Designing a minibinder against a Halarcobacter anaerophilus solute-binding protein

The target was a Zn/Mn-family metal ABC transporter solute-binding protein from Halarcobacter anaerophilus, possibly a single domain of it.

Target sequence: MKSINMIKGLPTLKLDNGKSNPYIWLDPILARGIAKNVYINMIKIIPSKQKIFEKNYKEFLKELDKVYLDIKKRIDKSDLYGFFSFNNQLDYFAKRFRINIYHKEEKY

Starting binder sequence: MKKFKKYFTVKDILEMAESEIGIDDLPPQPDKIVVDEDDENVLPVLAKFIKKNLIIVLDAILKNN

Backbone model:
């Protein structure tokens, strides 16, 4: 069993407690970095299957680029200004797609 | 009692990708995954899961607009 650091070298958003926001994969551009981190480690772990990993990595990047463009198109066609959230889980998504996100404080 | 996983296995990610989840159930990403020599499909499994989460978020945001 081997452990892979999926977020190595990626810019993270910080929570109020100073810890990294754990939803970086909701930014499909940053998710390309996750794919790379996994890919470069898997070819070290199972070098005999390098061709399989290379094919899968290229397909992963293609899928991420396609979903990024599809999301951007659907957001651009909407009249979405922003939305309210009680937590920070959507911050990467909102920042990537330039959606205003308003964090509600708990009143009670 | 809540317990936070420090890592996911490829099996964990596949189970989440195939489960019924919504915007209120999005799992936090750990920094690490744990793999072995049998996990040649890790990249397609991750892709499936990430795409699923992105569509869940998009649908929820557009529905609330």
């Amino acid at each position: 069993m081997k452990s892979i650091n999926m977020i190595k070298g990626l810019p993270t958003l910080k929570l109020d407690n100073g810890k990294s926001n754990p939803y970086i994969w909701l930014d499909p551009i940053l998710a390309r970095g996750i794919a790379k981190n996994v890919y470069i480690n898997m070819i070290k772990i199972i070098p005999s299957k390098q061709k399989i990993f290379e094919k899968n990595y290229k397909e992963f990047l293609k899928e991420l680029d396609k979903v990024y463009l599809d999301i951007k198109k659907r957001i651009d066609k909407s009249d979405l200004y922003g939305f309210f959230s009680f937590n920070n889980q959507l911050d990467y998504f909102a920042k990537r797609f330039r959606i205003n996100i308003y964090h509600k404080e708990e009143k009670y | 009692m809540k317990k936070f996983k420090k890592y996911f296995t490829v099996k964990d990610i596949l189970e989440m990708a195939e489960s019924e989840i919504g915007i209120d159930d999005l799992p936090p990403q750990p920094d690490k995954i744990v793999v072995d020599e049998d996990d040649e499909n890790v990249l397609p499994v991750l892709a499936k899961f990430i795409k699923k989460n992105l569509i869940i978020v998009l649908d929820a945001i557009l529905k609330n607009n």

Every structure and outcome described here was computed, and none was measured.

1. The first variant put proline in place of the binder's Ile33 and phenylalanine in place of Leu54. Ile33, in the second strand, had made a backbone hydrogen bond with target Ile4 and touched Ile4 and Met6. Leu54, in the second helix, had rested among target Leu26, Pro28, Val67, Ile71 and Phe93. The predicted effect was strongly negative, and the starting design remained the baseline. No reliable bound arrangement emerged. Proline lacks the backbone NH used in strand pairing, and phenylalanine may have crowded its pocket, so either could have been responsible.

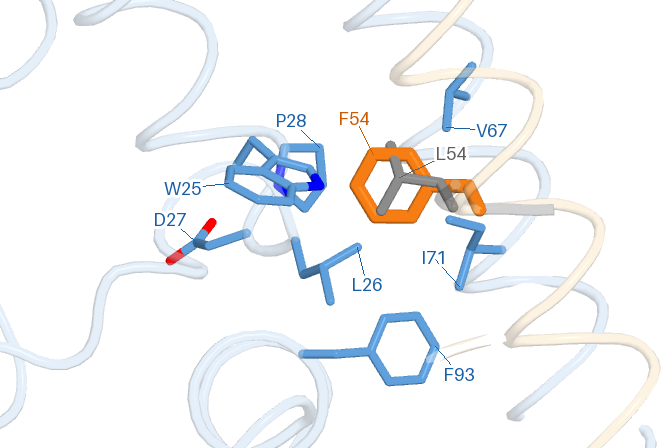
Phenylalanine in place of binder Leu54 near target Leu26, Pro28, Val67, Ile71 and Phe93, with the old side chain gray, the new one orange and target residues blue. The close-ups each come from a single predicted structure, whose polar contacts are dashed; the description keeps to bonds found in a majority of the models.

2. Lysine went in place of Ala47, a second-helix residue that lay against target Phe60. By the score the variant was about level with the baseline, which was retained. Lys47 still touched Phe60 and added a salt bridge to target Glu63, while binder Leu46 lost Phe60. An exposed ion pair often gains little over contact with water, which may explain the result.

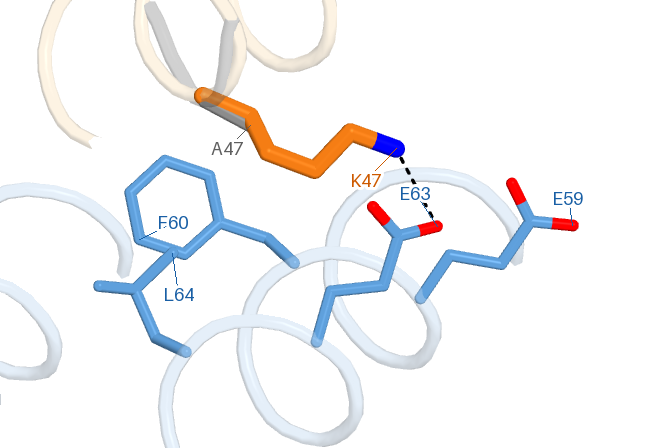
Lysine in place of binder Ala47, with target Glu59, Phe60, Glu63 and Leu64.

3. This variant had tyrosine in place of Ala60, which sat late in the second helix without consistent target contact. It was superior by the score and became the baseline. Tyr60 reached target Leu90, while binder Leu26 gained contact with target Gln89 and lost a backbone hydrogen bond to Tyr23. The ring probably helped by covering hydrophobic surface that alanine was too short to reach.

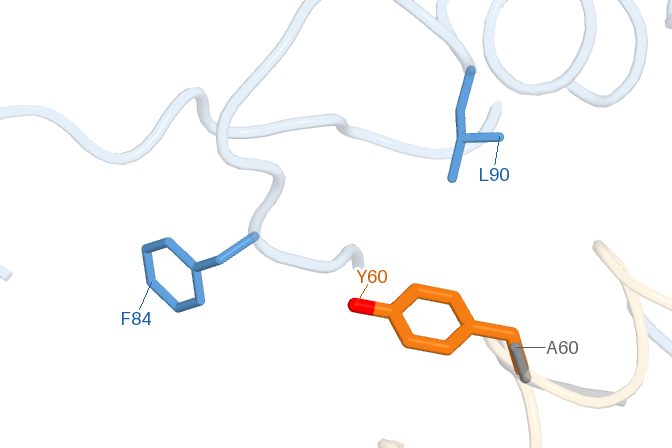
Tyrosine in place of binder Ala60, with target Phe84 and Leu90.

4. Lysine in place of Ala47, the residue resting on target Phe60, was tried on the Tyr60 baseline. The predicted effect was neutral, and the change was dropped. Lys47 again touched Phe60 and paired with target Glu63. Binder Lys51 lost its close packing with Glu63 and reached target Val67, suggesting that the lysines shared a partner to little net benefit.

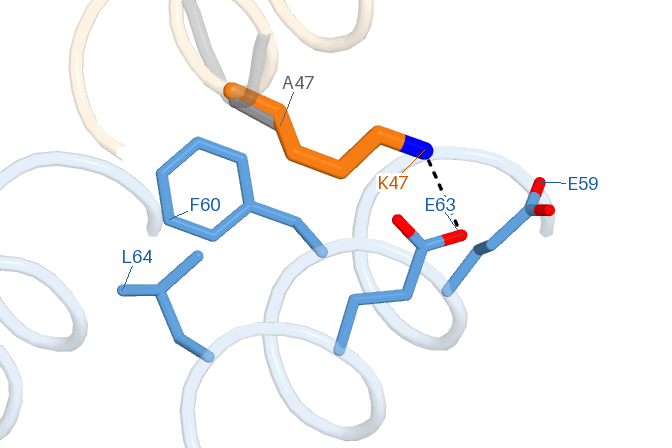
Lysine in place of binder Ala47 beside target Phe60 and Glu63.

5. The next variant combined leucine in place of Ile33 with alanine in place of Val42. Ile33 had lain against target Ile4 and Met6, and Val42, early in the second helix, against target Val38 and Met42. The variant was expected to be a stronger binder, and both changes were carried forward. Leu33 kept the backbone bond to Ile4, while its side chain now met Met6 and Val38. Ala42 touched only Met42, and binder Leu46 gained target Met6. The smaller residue may have made room for leucine beside Val38, but neither change was tested alone.

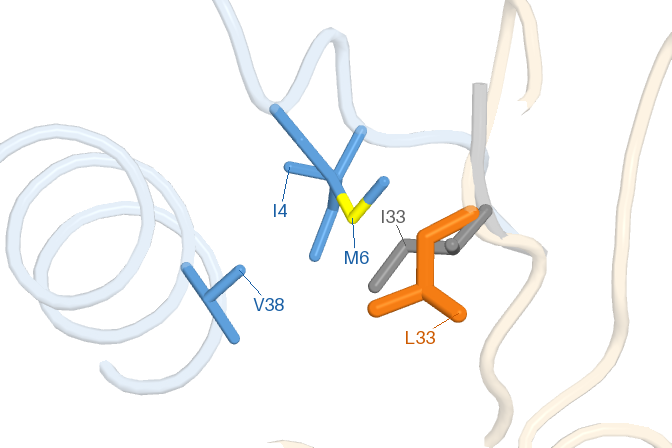
Leucine in place of binder Ile33, with target Ile4, Met6 and Val38.

6. Phenylalanine went in place of Gln29, in the loop before the binder's second strand. Glutamine had touched target Ile7, Pro22 and Trp25 and hydrogen-bonded to the backbone of Pro22, Tyr23 and Ile24. The variant was inferior by the score and was set aside. Phe29 met target Met6, Trp25 and Ile34, and of those hydrogen bonds it kept only the main-chain link to Pro22. Binder Pro27, Pro28 and Pro30 each lost a contact, so the bulky ring probably displaced the loop.

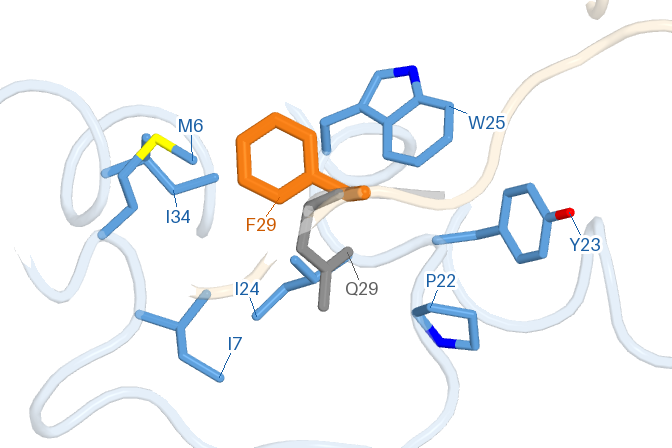
Phenylalanine in place of binder Gln29, with target Met6, Pro22, Trp25 and Ile34.

7. Glutamate in place of Ala47 was paired with isoleucine in place of Val57. In the second helix, Ala47 had touched target Phe60, and Val57 had touched target Leu26, Leu90 and Phe93. The predicted effect was negative, so the baseline stood. Ile57 kept valine's partners, whereas Glu47 brought its negative charge close to target Glu63. Repulsion was a plausible cause, consistent with lysine being tolerated there, although crowding by isoleucine could not be excluded.

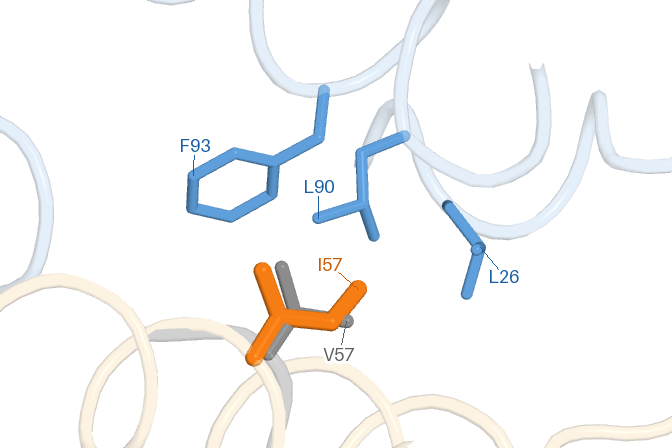
Isoleucine in place of binder Val57, with target Leu26, Leu90 and Phe93.

8. Here the binder's loop received alanine in place of Leu26 and isoleucine in place of Pro30. Leu26 had only grazed target Tyr23 and Gln89, while Pro30 had rested against target Met6 and Trp25. This variant was expected to be a much weaker binder and was discarded. Ala26 brushed Gln89 and Ile30 kept proline's partners, but binder Pro27 moved its backbone hydrogen bond from target Trp25 to Tyr23, and binder Pro28 lost target Pro22. Losing proline's rigidity may have reshaped the loop, though the alanine could also have contributed.

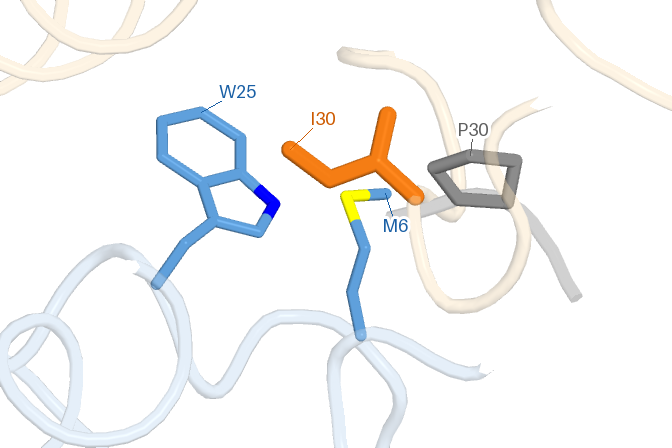
Isoleucine in place of binder Pro30, with target Met6 and Trp25.

9. Alanine in place of Gln29 came together with phenylalanine in place of Leu33. Gln29 had touched target Ile7, Pro22 and Trp25 and bonded to the nearby backbone, while Leu33 had touched target Met6 and Val38. The predicted effect was positive, and this became the baseline. Ala29 retained the backbone bond to Pro22 and contact with Trp25. Phe33 kept the strand pairing and spanned target Ile4, Met6 and Val38, uniting the partners of isoleucine and leucine. Fuller hydrophobic packing was a likely benefit, and glutamine's side-chain bonds appeared dispensable, but the credit could not be divided.

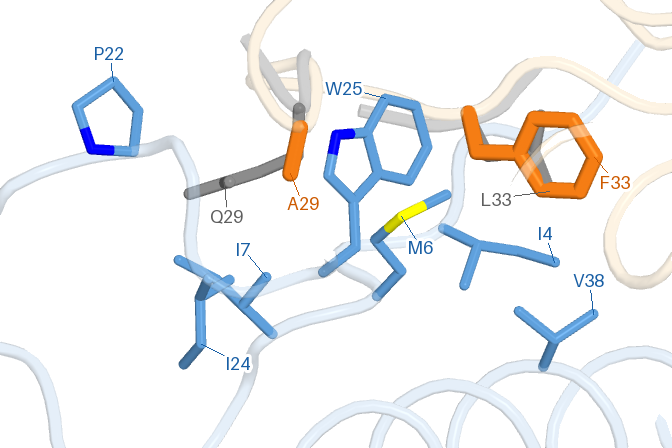
Alanine in place of binder Gln29 and phenylalanine in place of Leu33, with target Ile4, Met6, Pro22, Trp25 and Val38.

10. This variant had isoleucine in place of Pro28 and phenylalanine in place of Pro30. The former proline had lain against target Pro22 and Tyr23, the latter against target Met6 and Trp25. By the score it was far inferior, leaving the baseline unchanged. Phe30 kept its neighbours, but Ile28 made only glancing contact. The backbone bonds from binder Pro27 to target Trp25 and from binder Ala29 to target Pro22 both disappeared, suggesting that one or both prolines had held the loop in shape.

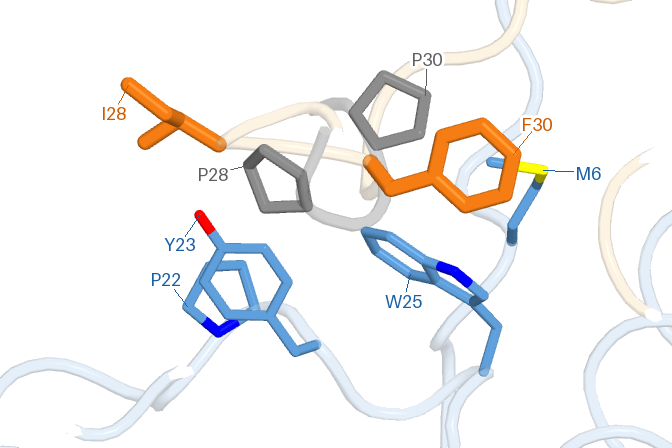
Isoleucine in place of binder Pro28 and phenylalanine in place of Pro30, with target Met6, Pro22, Tyr23 and Trp25.

11. Aspartate went in place of Glu18, a first-helix residue with no lasting target contact. Predicted binding was essentially unchanged, and the baseline was kept. Asp18 also stayed clear of the target, so shortening the side chain while preserving its charge presumably mattered little.

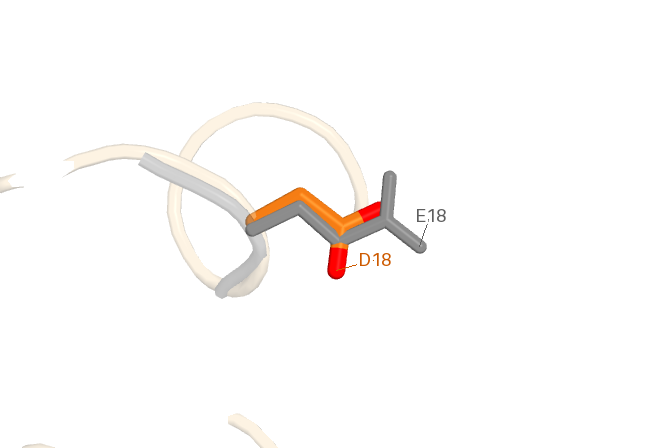
Aspartate in place of binder Glu18, with no target residue near enough to be drawn.

12. Methionine in place of Pro30 was combined with threonine in place of Ile55. Pro30 had touched target Met6 and Trp25, while Ile55, in the second helix, had just brushed target Val67. A much weaker binder was expected, and neither change was kept. Met30 only skimmed Met6, Thr55 had no regular partner, and binder Leu46 lost target Trp25. Every replacement of Pro30 had now accompanied a large decline, which pointed to the proline, although each had come with another change.

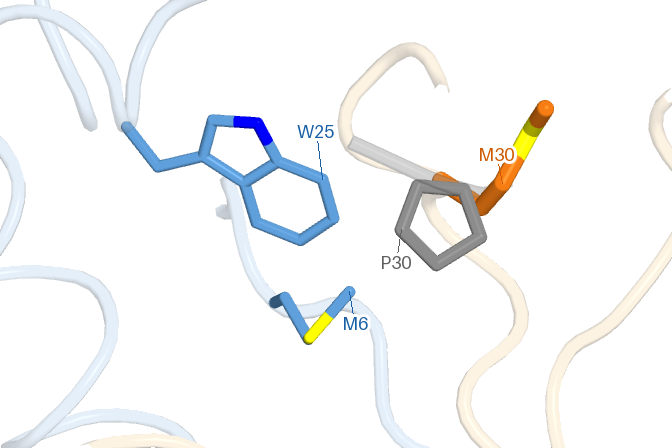
Methionine in place of binder Pro30, with target Met6 and Trp25.

13. Histidine went in place of Ala29, which had touched target Trp25 and made a backbone bond to target Pro22. The predicted effect was strongly negative, so alanine stayed. His29 preserved that bond and contacted target Ile7, Pro22, Ile24 and Trp25, but farther away binder Lys51 lost its salt bridge to target Glu63. As with phenylalanine, a rigid ring here may have shifted the binder, showing that extra local contacts need not mean a better fit.

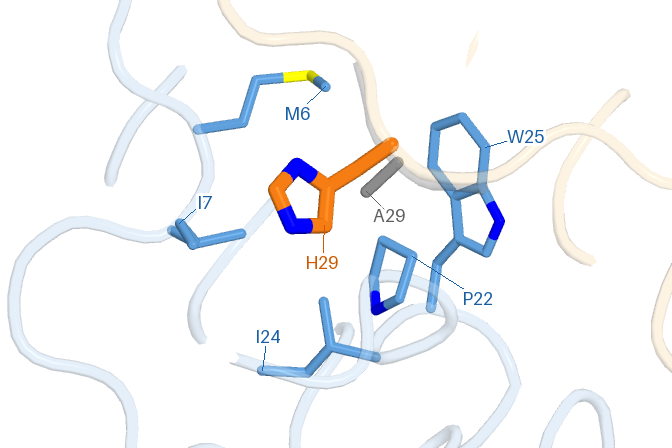
Histidine in place of binder Ala29, with target Ile7, Pro22, Ile24 and Trp25.

14. This variant carried serine in place of Phe33, the strand residue that had covered target Ile4, Met6 and Val38. It proved far inferior by the score and was not adopted. Ser33 held no persistent contact, not even the backbone bond to Ile4, and binder Pro27 and Pro30 lost their hold on target Trp25. This single change suggested that a large hydrophobic side chain anchored both the strand and the preceding loop.

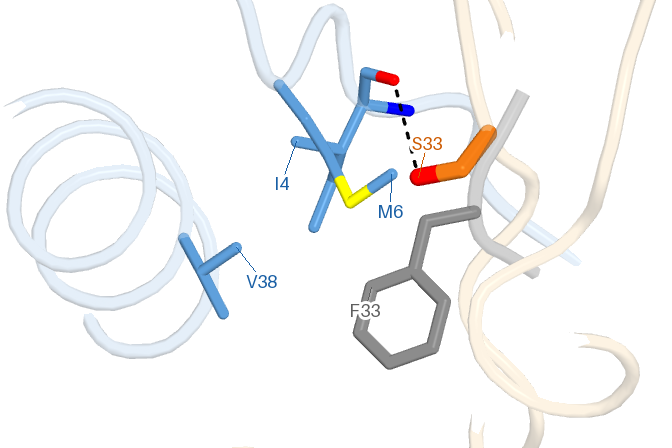
Serine in place of binder Phe33, with target Ile4, Met6 and Val38.

15. Leucine in place of Ile23 was joined by threonine in place of Ala42. Ile23, in a loop, had made a backbone hydrogen bond to target Gln89, and Ala42 had touched target Met42. The variant was expected to bind much more weakly, and the baseline held. Leu23 kept its bond and added packing with Gln89, and Thr42 still touched Met42, but binder Phe33 lost side-chain contact with target Ile4. Threonine's branched, polar side chain may have disturbed this hydrophobic cluster, though the contacts did not explain so large a decline or separate the changes.

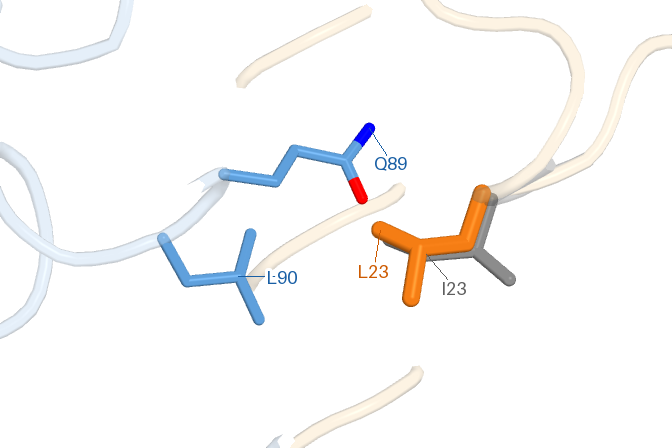
Leucine in place of binder Ile23, with target Gln89 and Leu90.

16. Aspartate went in place of Glu37, a residue in the loop after the second strand that lightly touched target Ile45 and Ile46. The predicted effect was negligible, and glutamate was retained. Asp37 brushed only Ile46, and such marginal contacts probably contributed little with either acid.

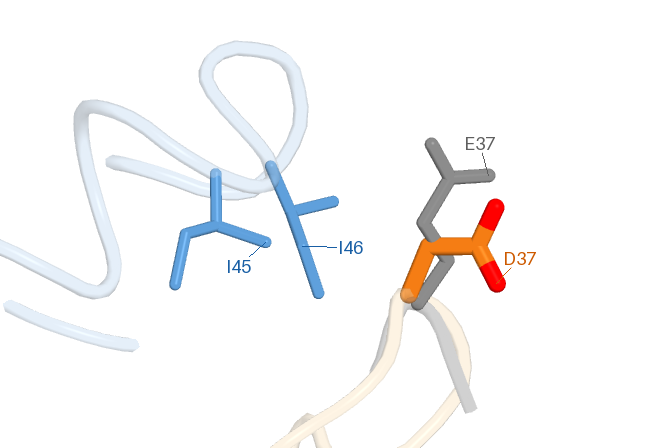
Aspartate in place of binder Glu37, with target Ile45 and Ile46.

17. The second helix received phenylalanine in place of Lys51 and leucine in place of Ile61. Lys51 had formed a salt bridge with target Glu63, and Ile61 had sat among target Leu80, Phe83, Leu90 and Phe93. The variant roughly matched the baseline by the score and was not carried forward. Phe51 traded the salt bridge for packing against target Phe60, Glu63, Leu64 and Val67, while Leu61 lost Leu80. Either both changes were tolerated or their effects cancelled.

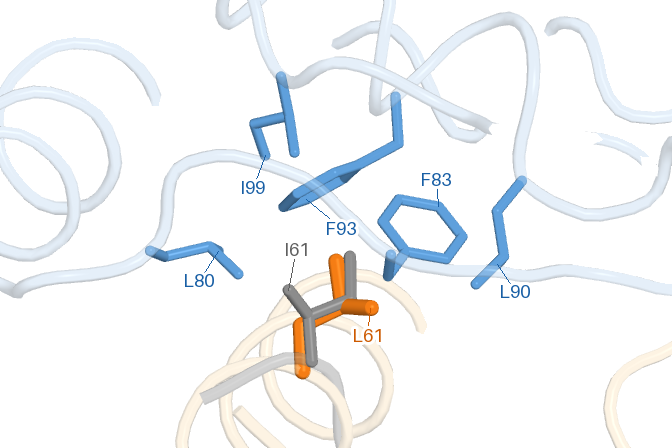
Leucine in place of binder Ile61, with target Leu80, Phe83, Leu90 and Phe93.

The best design overall was variant 9, which differed from the start by Ala29, Phe33, Ala42 and Tyr60. It was far superior to the starting design by the score, and its interface was predicted with confidence.

Final binder sequence: MKKFKKYFTVKDILEMAESEIGIDDLPPAPDKFVVDEDDENALPVLAKFIKKNLIIVLDYILKNN

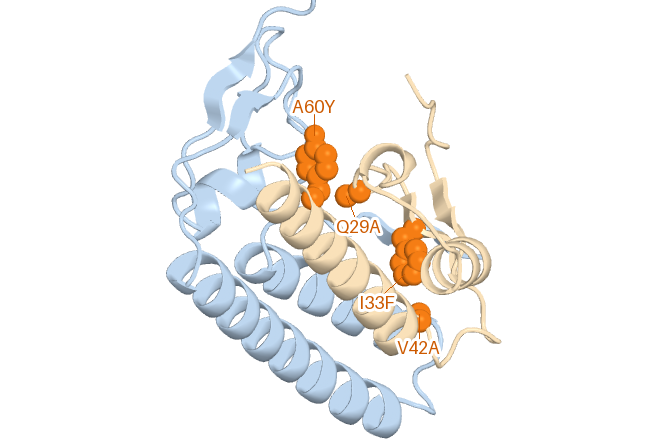
The final complex, with the target pale blue, the binder pale orange and the side chains that differ from the start as orange spheres.

For this target, the predictions favored a binder strand paired with target Lys2 and Ile4, with a large hydrophobic residue at binder position 33 covering target Ile4, Met6 and Val38. The best design had phenylalanine there and a small alanine nearby at 42. In the preceding loop, the predictions favored keeping binder Pro28 and Pro30 around an alanine at 29, against target Met6, Pro22, Tyr23 and Trp25.

The binder's second helix supplied a long hydrophobic face. Its Leu43, Leu46 and Ala47 met target Phe60, its Phe49 and Ile50 met target Trp25, and its Leu54, Val57, Leu58 and Ile61 surrounded target Phe93, though most of these were never varied. Tyrosine at binder position 60, reaching target Leu90, was the only gain traced to a single change. Binder Glu40, Lys51 and Asp59 paired with target Lys49, Glu63 and Arg74, respectively, but an added salt bridge from position 47 brought no predicted benefit.

The predictions argued most directly against rings at binder position 29 and serine at 33. With less certainty, because the changes came in pairs, they also disfavored replacing Pro28 or Pro30, and placing proline at 33, threonine at 42, phenylalanine at 54 or a negative charge at 47 beside target Glu63.